Q: What surface does this nanobody cover on its target, a polyketide cyclase from Terasakiella?

The target sequence is: MYVNSKSLTVNVSAEKLFNFLSTPENLPKWAINYCHSIQKDGDVYRIHGPMGESYFHIKADAQSGVIDMYGGSSKDTLHPFPSRVVTLPDGSAHLTMTCVMMEDLSEDDIKKLEQSFAEEFDMLRQQVTA

The starting nanobody is: QVQLQESGGGLVQAGGSLRLSCAASGTTSSIKAMGWYRQAPGKERELVAGINDVGSTSYADSVKSRFTISRDNAKNTVYLQMNSLKPEDTAVYYCAALIDPMFGIEYWGQGTQVTVSS

Modelled complex:
Amino acid sequence: MYVNSKSLTVNVSAEKLFNFLSTPENLPKWAINYCHSIQKDGDVYRIHGPMGESYFHIKADAQSGVIDMYGGSSKDTLHPFPSRVVTLPDGSAHLTMTCVMMEDLSEDDIKKLEQSFAEEFDMLRQQVTA
Amino acid sequence: QVQLQESGGGLVQAGGSLRLSCAASGTTSSIKAMGWYRQAPGKERELVAGINDVGSTSYADSVKSRFTISRDNAKNTVYLQMNSLKPEDTAVYYCAALIDPMFGIEYWGQGTQVTVSS
Repeated sequence: MYVNSKSLTVNVSAEKLFNFLSTPENLPKWAINYCHSIQKDGDVYRIHGPMGESYFHIKADAQSGVIDMYGGSSKDTLHPFPSRVVTLPDGSAHLTMTCVMMEDLSEDDIKKLEQSFAEEFDMLRQQVTA
Repeated sequence: QVQLQESGGGLVQAGGSLRLSCAASGTTSSIKAMGWYRQAPGKERELVAGINDVGSTSYADSVKSRFTISRDNAKNTVYLQMNSLKPEDTAVYYCAALIDPMFGIEYWGQGTQVTVSS
């Protein structure tokens, strides 16, 4: 099992960052290694990504800043990717996102994961500060 | 770690057929999707066909109805049946495996050349 949390601080309001992340249609703008396009499909979204089709949805609560993202190959077995946006004392926004994978990751797998997070968090920063 | 080994490439006349195979080894229980990309000289690598762990398939428009992807989950092997081959199908074909679509963890084979003569 692999468990790790990643964070991002951006000089925007928590409301702005939360609203951007909690809008599924924004996914292809920042999660570029995961989502090339997205369409609504009933209660979930259908994603076209690097290896074809998968499913995605979000449960978000603006008062707490919680954004629970869910993804997977089947509408019935989606895995959670929990995150939260908070306001820092200087008024900036701070995001934490937890990655949990049930398999043991090799050092090479961990390097790929870390690089993918860095690229996507950089895109996220660019999108909300533009 | 996942290792991918392609086989079945070669030279074939236009209108002919080839069957590519890709065997996965290593930590294969984490594979969520497998598929085939191809890269022609001077072009970007493009998705040809993919199949996920529940059997759902995707195809590039240029290969629909001519190519069929299938998976033997017991052997962790995917196959690409390529029929009615055209000279524009000439490329290096790469097997790819996706461990987690959300985080973009992917592995690549070494590639196998497919050459379609006119």

A: It covers a patch of strands, neighbouring loops and one side of a helix, where aromatic side chains and methionines lie among polar and charged groups. All structures and binding outcomes here are computed, with none measured experimentally. Residues are numbered sequentially along each chain, without an antibody numbering scheme.

At the start, the binder's CDR3 loop reaches from target Tyr34 and Phe81 to the helix bearing Asp109, Lys112 and Leu113. CDR2 meets target Ser73, while CDR1, CDR3 and the framework gather around target Met51.

Q: What happens with binder Ser29 to Gly, in CDR1?

A: This variant ranks better and becomes the current lead. Either residue only grazes target Glu103, but the surroundings shift. Binder Thr28 gains a hydrogen bond to the backbone of target Asp104, and binder Phe103 and Ile105 pick up target Met101 and Leu105, respectively. Some contacts go, including the backbone hydrogen bond from binder Phe103 to target Ser116. Glycine's flexibility may let the loop settle differently.

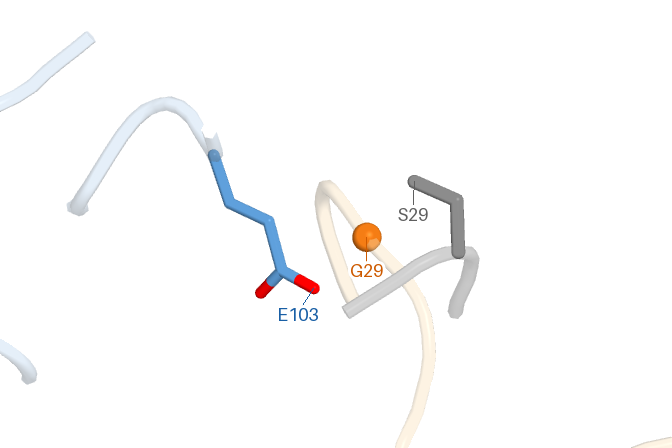
Binder Ser29 to Gly is shown beside target Glu103, with the old side chain in gray, the new residue in orange and the target in blue. These views use one predicted model apiece and draw its polar contacts as dashes; a bond that most other predictions lack is treated as absent in the text.

Q: And Val54 to Gly, in CDR2?

A: The predicted effect is strongly negative. Valine rests against target Ser73, whereas the glycine variant has no reliably modelled placement. Losing that packing or loosening the loop could be responsible, but there are no new contacts to judge from.

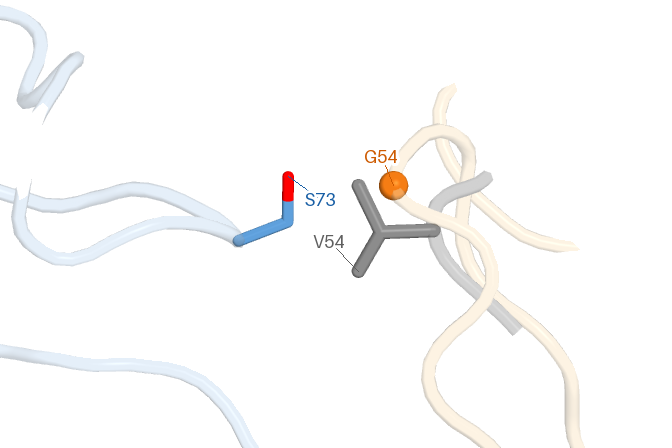
Binder Val54 to Gly is shown with target Ser73.

Q: How does Leu98 to Asp, in CDR3, fare?

A: It is expected to enhance affinity, and it joins Gly29 in the current lead. Leucine lies against target Pro50 and Met51, while aspartate only brushes Met51. Binder Ile105 also trades target Met101 for Lys112. These contacts do not readily explain why giving up hydrophobic packing helps.

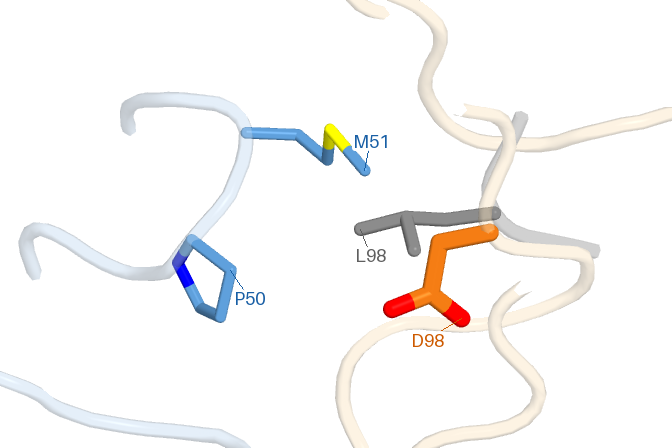
Binder Leu98 to Asp is shown with target Pro50 and Met51.

Q: What about Phe103 to Leu, further along CDR3?

A: The ranking is essentially unchanged, so the current lead keeps phenylalanine. The ring touches target Phe81, Cys99, Met101, Leu113 and Phe117, and leucine reaches all of these except Phe81. Binder Asn52 also regains contact with target Ser73. This hydrophobic patch apparently does not require an aromatic partner.

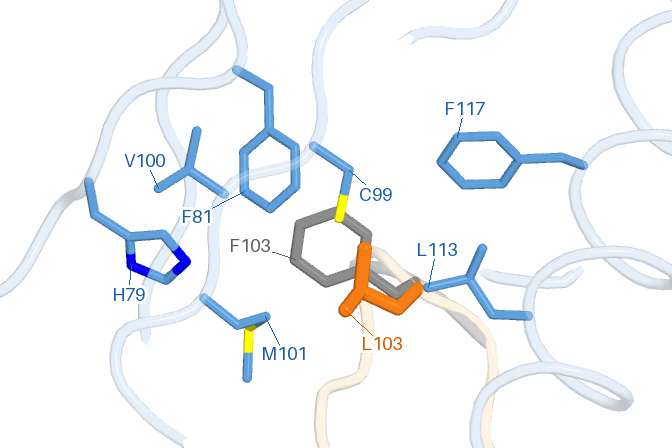
Binder Phe103 to Leu is shown among target residues including Phe81, Cys99, Met101, Leu113 and Phe117.

Q: Suppose Met34 to Arg in CDR1 comes together with Pro101 to Ile, Phe103 to Ala and Glu106 to Phe in CDR3?

A: That variant is more likely to bind, by the model, and all four swaps enter the current lead. Binder residue 34 stays at the margin of target Met51. Ile101 keeps proline's contact with target Tyr34 and adds Ser73. Ala103 gives up the ring's hydrophobic contacts, but its backbone hydrogen bonds to target Ser116. Phe106 retains glutamate's backbone hydrogen bond to target Lys112 and adds packing against Asn33, Pro50 and Met51.

Elsewhere, binder Ser30, Leu47 and Asn52 gain contacts with target Glu103, Met51 and Ser73, respectively. An aromatic ring suits a proline and methionine surface, but no single swap can be credited when they arrive together.

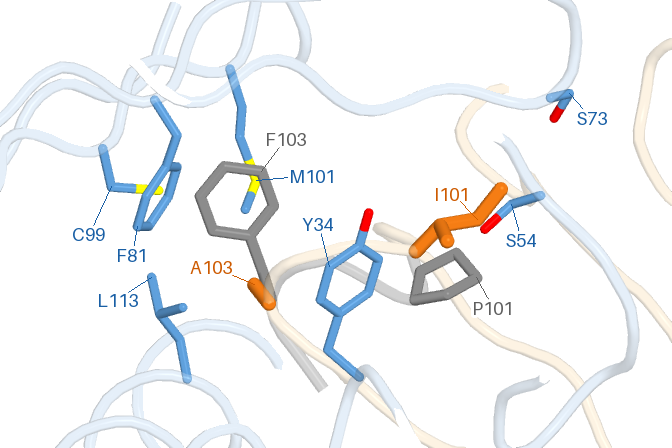
Binder Phe103 to Ala and Pro101 to Ile are shown with target residues including Tyr34, Ser73, Phe81 and Leu113.

Q: What does Val54 to Gly do in this background?

A: It ranks worse than the current lead. Valine's packing against target Ser73 dwindles to a glancing touch, and target Asp109 meets binder Ile99 in place of Ile105. With glycine unfavourable in both backgrounds, valine probably supplies useful packing, loop stiffness or both.

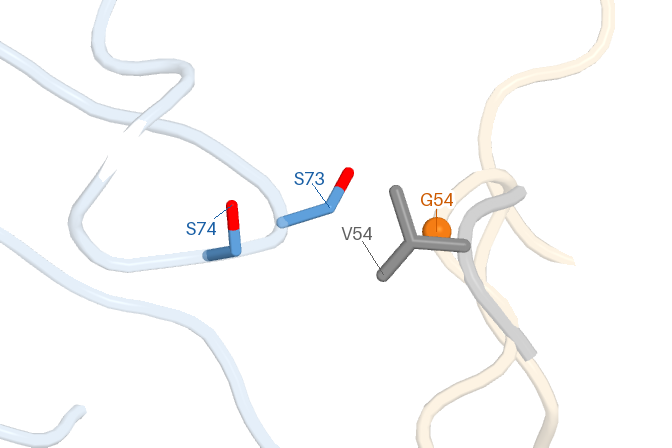
Binder Val54 to Gly is shown with target Ser73 and Ser74.

Q: And its CDR2 neighbour, Asp53 to Lys?

A: This swap is expected to reduce affinity sharply. Aspartate hydrogen bonds to target Ser73, which lysine hardly reaches. A salt bridge appears between binder Lys32 and target Glu103 without making up the loss. The serine seems better served by a short hydrogen bond acceptor than by a long, positively charged chain.

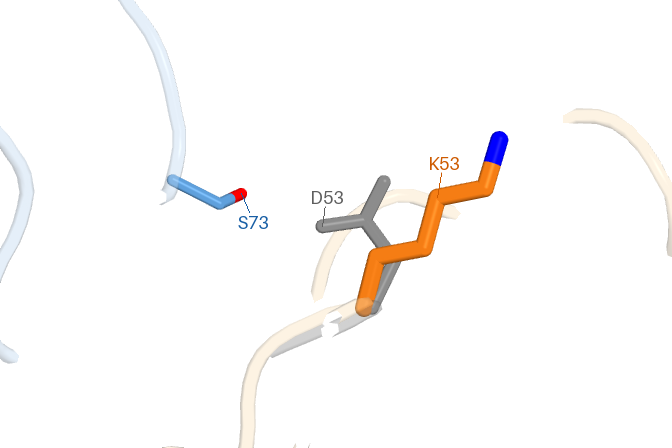
Binder Asp53 to Lys is shown with target Ser73.

Q: What comes of Tyr107 to His, at the end of CDR3?

A: The predicted effect is negative. Tyrosine hydrogen bonds to target Asp109 and leans on Lys112. Histidine forms hydrogen bonds to both but loses the packing, and binder Phe106 parts from target Asn33. The larger ring lying along the lysine may be worth more than an added polar contact.

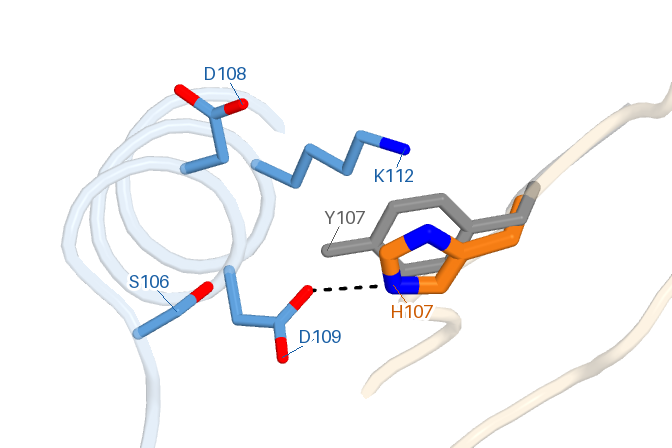
Binder Tyr107 to His is shown with target Ser106, Asp108, Asp109 and Lys112.

Q: How about Ala103 to Asp, in CDR3?

A: By the model, it is less likely to bind. The backbone hydrogen bond to target Ser116 survives, aspartate adds contact with target Leu113, and binder Lys32 pairs with target Glu103. The likely cost is putting a carboxylate beside a hydrophobic patch, where it sheds water with little compensation. Phenylalanine, leucine and alanine all avoid that penalty.

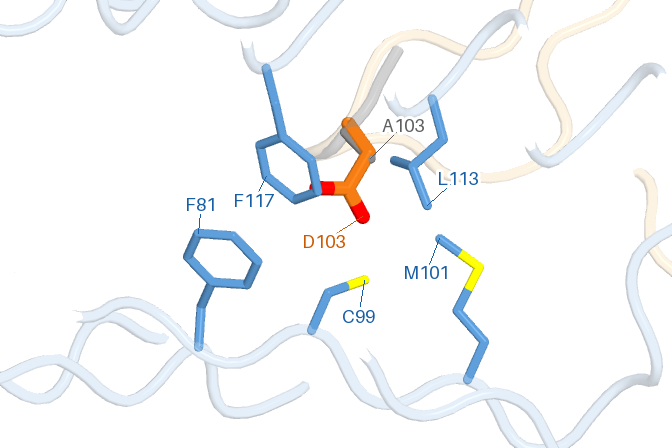
Binder Ala103 to Asp is shown with target Phe81, Cys99, Met101, Leu113 and Phe117.

Q: And Gly104 to Arg, next door?

A: It ranks far worse. Glycine only skims target Asn33 and Ser116. Arginine hydrogen bonds to the backbones of target Asn33 and Tyr34 and presses against both, as well as Pro50. Meanwhile, binder Phe106 loses target Asn33, and binder Gln1 loses target Asp108. The added contacts would not suggest such a drop. Perhaps arginine crowds its neighbours, or the loop needs a backbone shape that comes easily only to glycine.

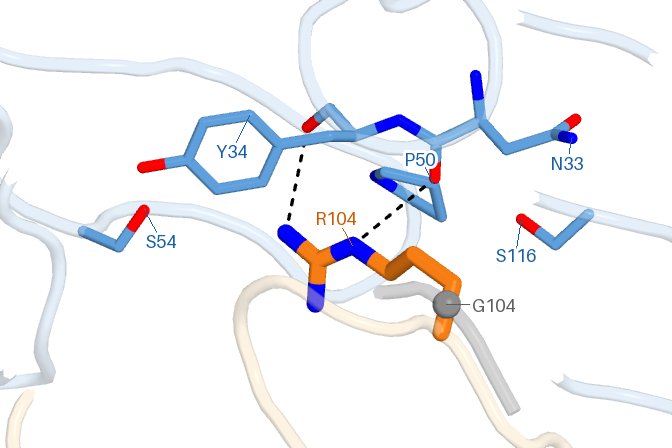
Binder Gly104 to Arg is shown with target Asn33, Tyr34, Pro50, Ser54 and Ser116.

Q: What is predicted for Tyr107 to Phe?

A: A large reduction in affinity is expected. Phenylalanine still touches target Asp109, but without the hydroxyl it cannot make tyrosine's hydrogen bond, and the packing against target Lys112 disappears too. Binder Gln1, Ser58 and Ile105 also lose contacts. Histidine keeps a bond to target Asp109 and suffers less, which suggests that a hydrogen bond donor matters here.

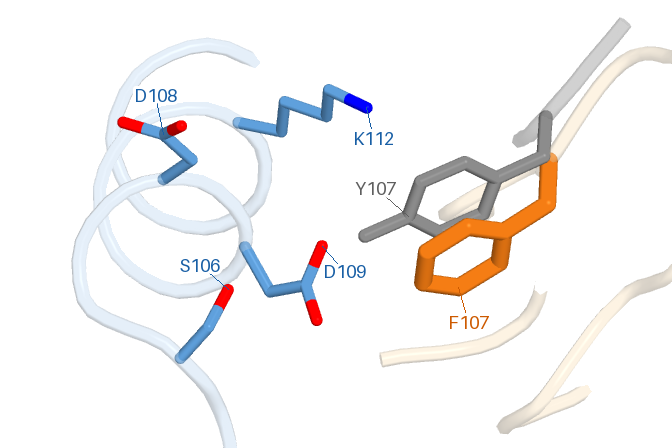
Binder Tyr107 to Phe is shown with target Ser106, Asp108, Asp109 and Lys112.

Q: Over in CDR1, what about Ala33 to Val?

A: The predicted effect is large and negative. Both residues sit against target Met51, and the only contact lost is between binder Ser58 and target Gly52. That hardly explains the size of the drop, although a branched side chain may be too bulky for this spot.

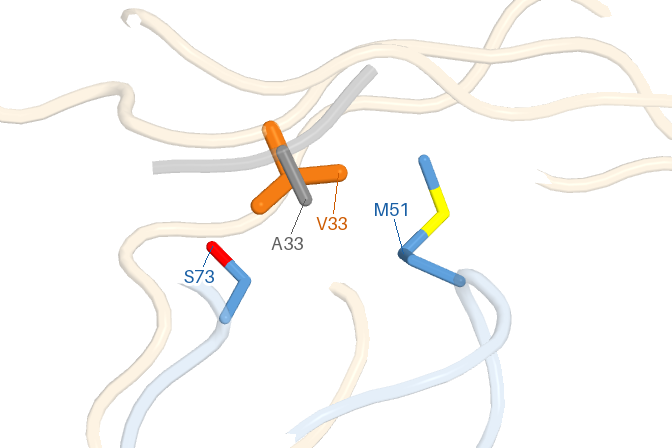
Binder Ala33 to Val is shown with target Met51 and Ser73.

Q: How does Ile105 to Phe, in CDR3, compare?

A: It ranks worse. Isoleucine fits among target Met101, Asp109, Lys112 and Leu113, while phenylalanine keeps the helix contacts but misses Met101. Binder Gln1, Thr27 and Ser30 gain hydrogen bonds to target Glu103, yet other packing is lost, including binder Val54 against target Ser73. Accommodating the ring may shift the nanobody on the surface.

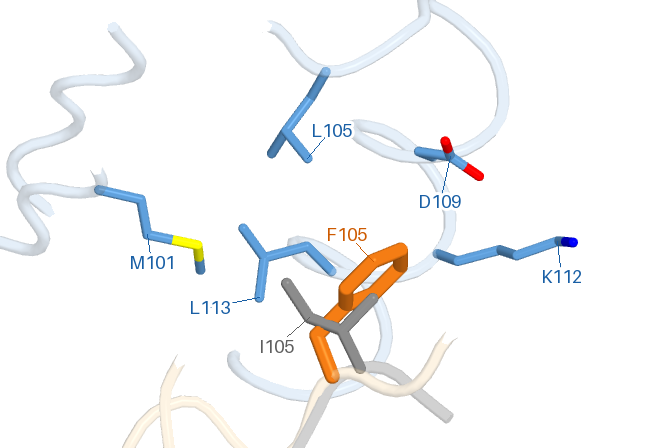
Binder Ile105 to Phe is shown with target Met101, Leu105, Asp109, Lys112 and Leu113.

Q: Suppose Arg34 to Lys in CDR1 and Gly50 to Arg in CDR2 come together with Asp98 to Gly and Phe106 to Trp in CDR3?

A: That variant is much less likely to bind, by the model. In the current lead, all four positions touch target Met51 at least lightly, and binder Phe106 also engages target Asn33, Pro50 and Lys112. The variant yields no dependable bound structure. Arginine and tryptophan might overcrowd the area, but the blame cannot be assigned to any one swap.

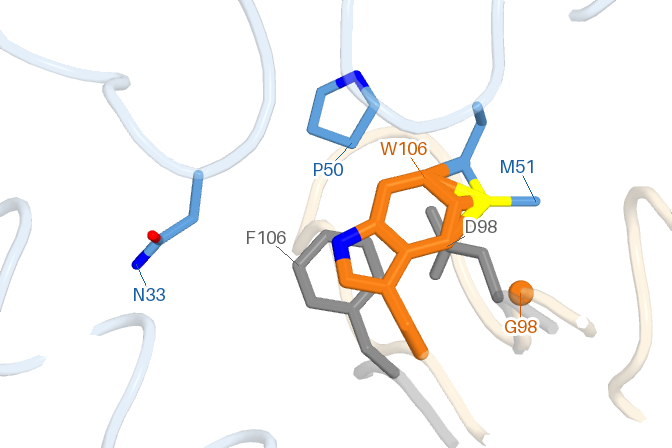
Binder Phe106 to Trp and Asp98 to Gly are shown with target Asn33, Pro50 and Met51.

Q: What does Ile105 to Leu do?

A: It is expected to reduce affinity. Leucine keeps target Lys112 and finds Leu105, but surrenders isoleucine's contacts with target Met101, Asp109 and Leu113. Binder Phe106 also loses target Asn33, among other shifts. Since leucine and phenylalanine both fall short, shape appears to count here as well as hydrophobicity.

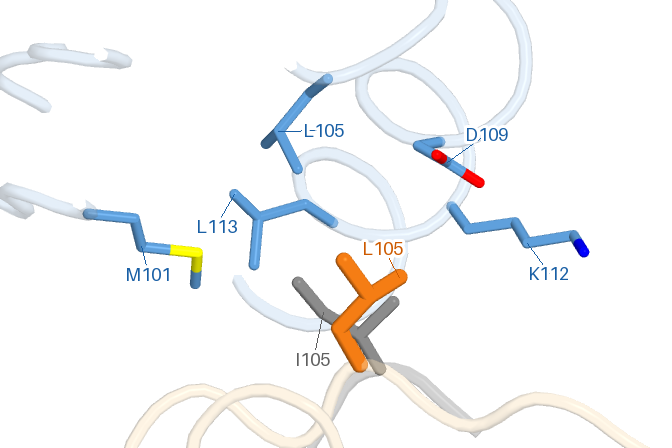
Binder Ile105 to Leu is shown with target Met101, Leu105, Asp109, Lys112 and Leu113.

Q: And Ala96 to Tyr, at the base of CDR3?

A: This variant ranks far worse. Alanine nestles against target Met51, whereas tyrosine contacts target Pro50 and hydrogen bonds to its backbone. Binder Tyr37, in the framework, loses those same interactions and bonds to target His36 instead. The large ring seems to displace a well-placed neighbour, and new contacts from binder Lys32 to target Met51 and Glu103 do not compensate.

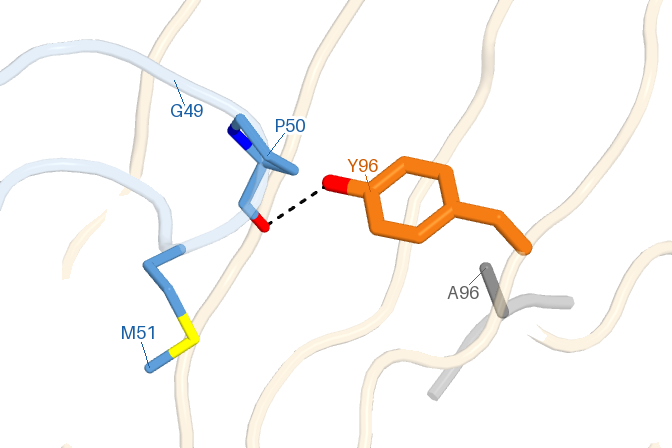
Binder Ala96 to Tyr is shown with target Gly49, Pro50 and Met51.

Q: Which design comes out best overall?

A: It is the one carrying Ser29 to Gly, Met34 to Arg, Leu98 to Asp, Pro101 to Ile, Phe103 to Ala and Glu106 to Phe. It ranks far better than the start, and its interface is predicted with confidence.

Its sequence is: QVQLQESGGGLVQAGGSLRLSCAASGTTGSIKARGWYRQAPGKERELVAGINDVGSTSYADSVKSRFTISRDNAKNTVYLQMNSLKPEDTAVYYCAADIDIMAGIFYWGQGTQVTVSS

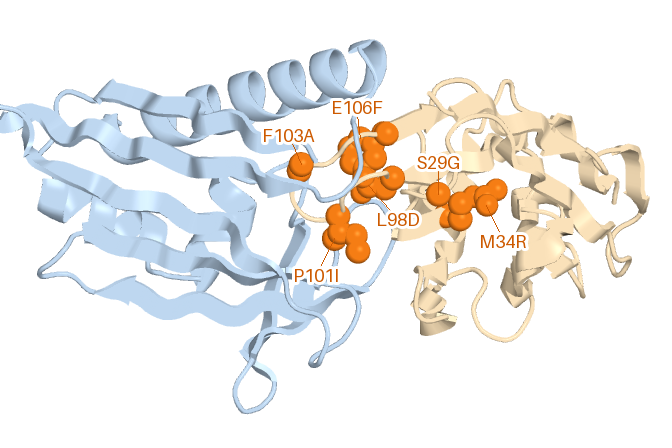
The whole final complex is shown with the target in pale blue, the binder in pale orange and the side chains that differ from the start as orange spheres.

Q: So what does this target want from a binder?

A: Around target Pro50 and Met51, the predictions favor small side chains at binder positions 33 and 96, with binder Tyr37 free to reach the target backbone. Binder Asp98 is preferred to leucine, for unclear reasons. Binder Phe106 covers this loop too, though it was never assessed alone.

Along the target helix, they favor binder Ile105 for its shape and Tyr107 for a ring combined with a hydrogen bond donor. At target Ser73, they favor a short acceptor and a compact hydrophobic neighbour, binder Asp53 and Val54. Binder Ile101 and Met102 supply nonpolar packing around target Tyr34, although their individual worth is untested. Glycine is preferred at binder positions 29 and 104, and position 103 appears to accept nonpolar residues of several sizes.

The predictions argue against a negative charge at binder position 103, lysine at 53, glycine at 54, losing the donor at 107, and extra bulk at 33, 96 or 104. Several variants gain hydrogen bonds or a salt bridge and still rank worse, so each new contact has to be weighed against the fit it disturbs.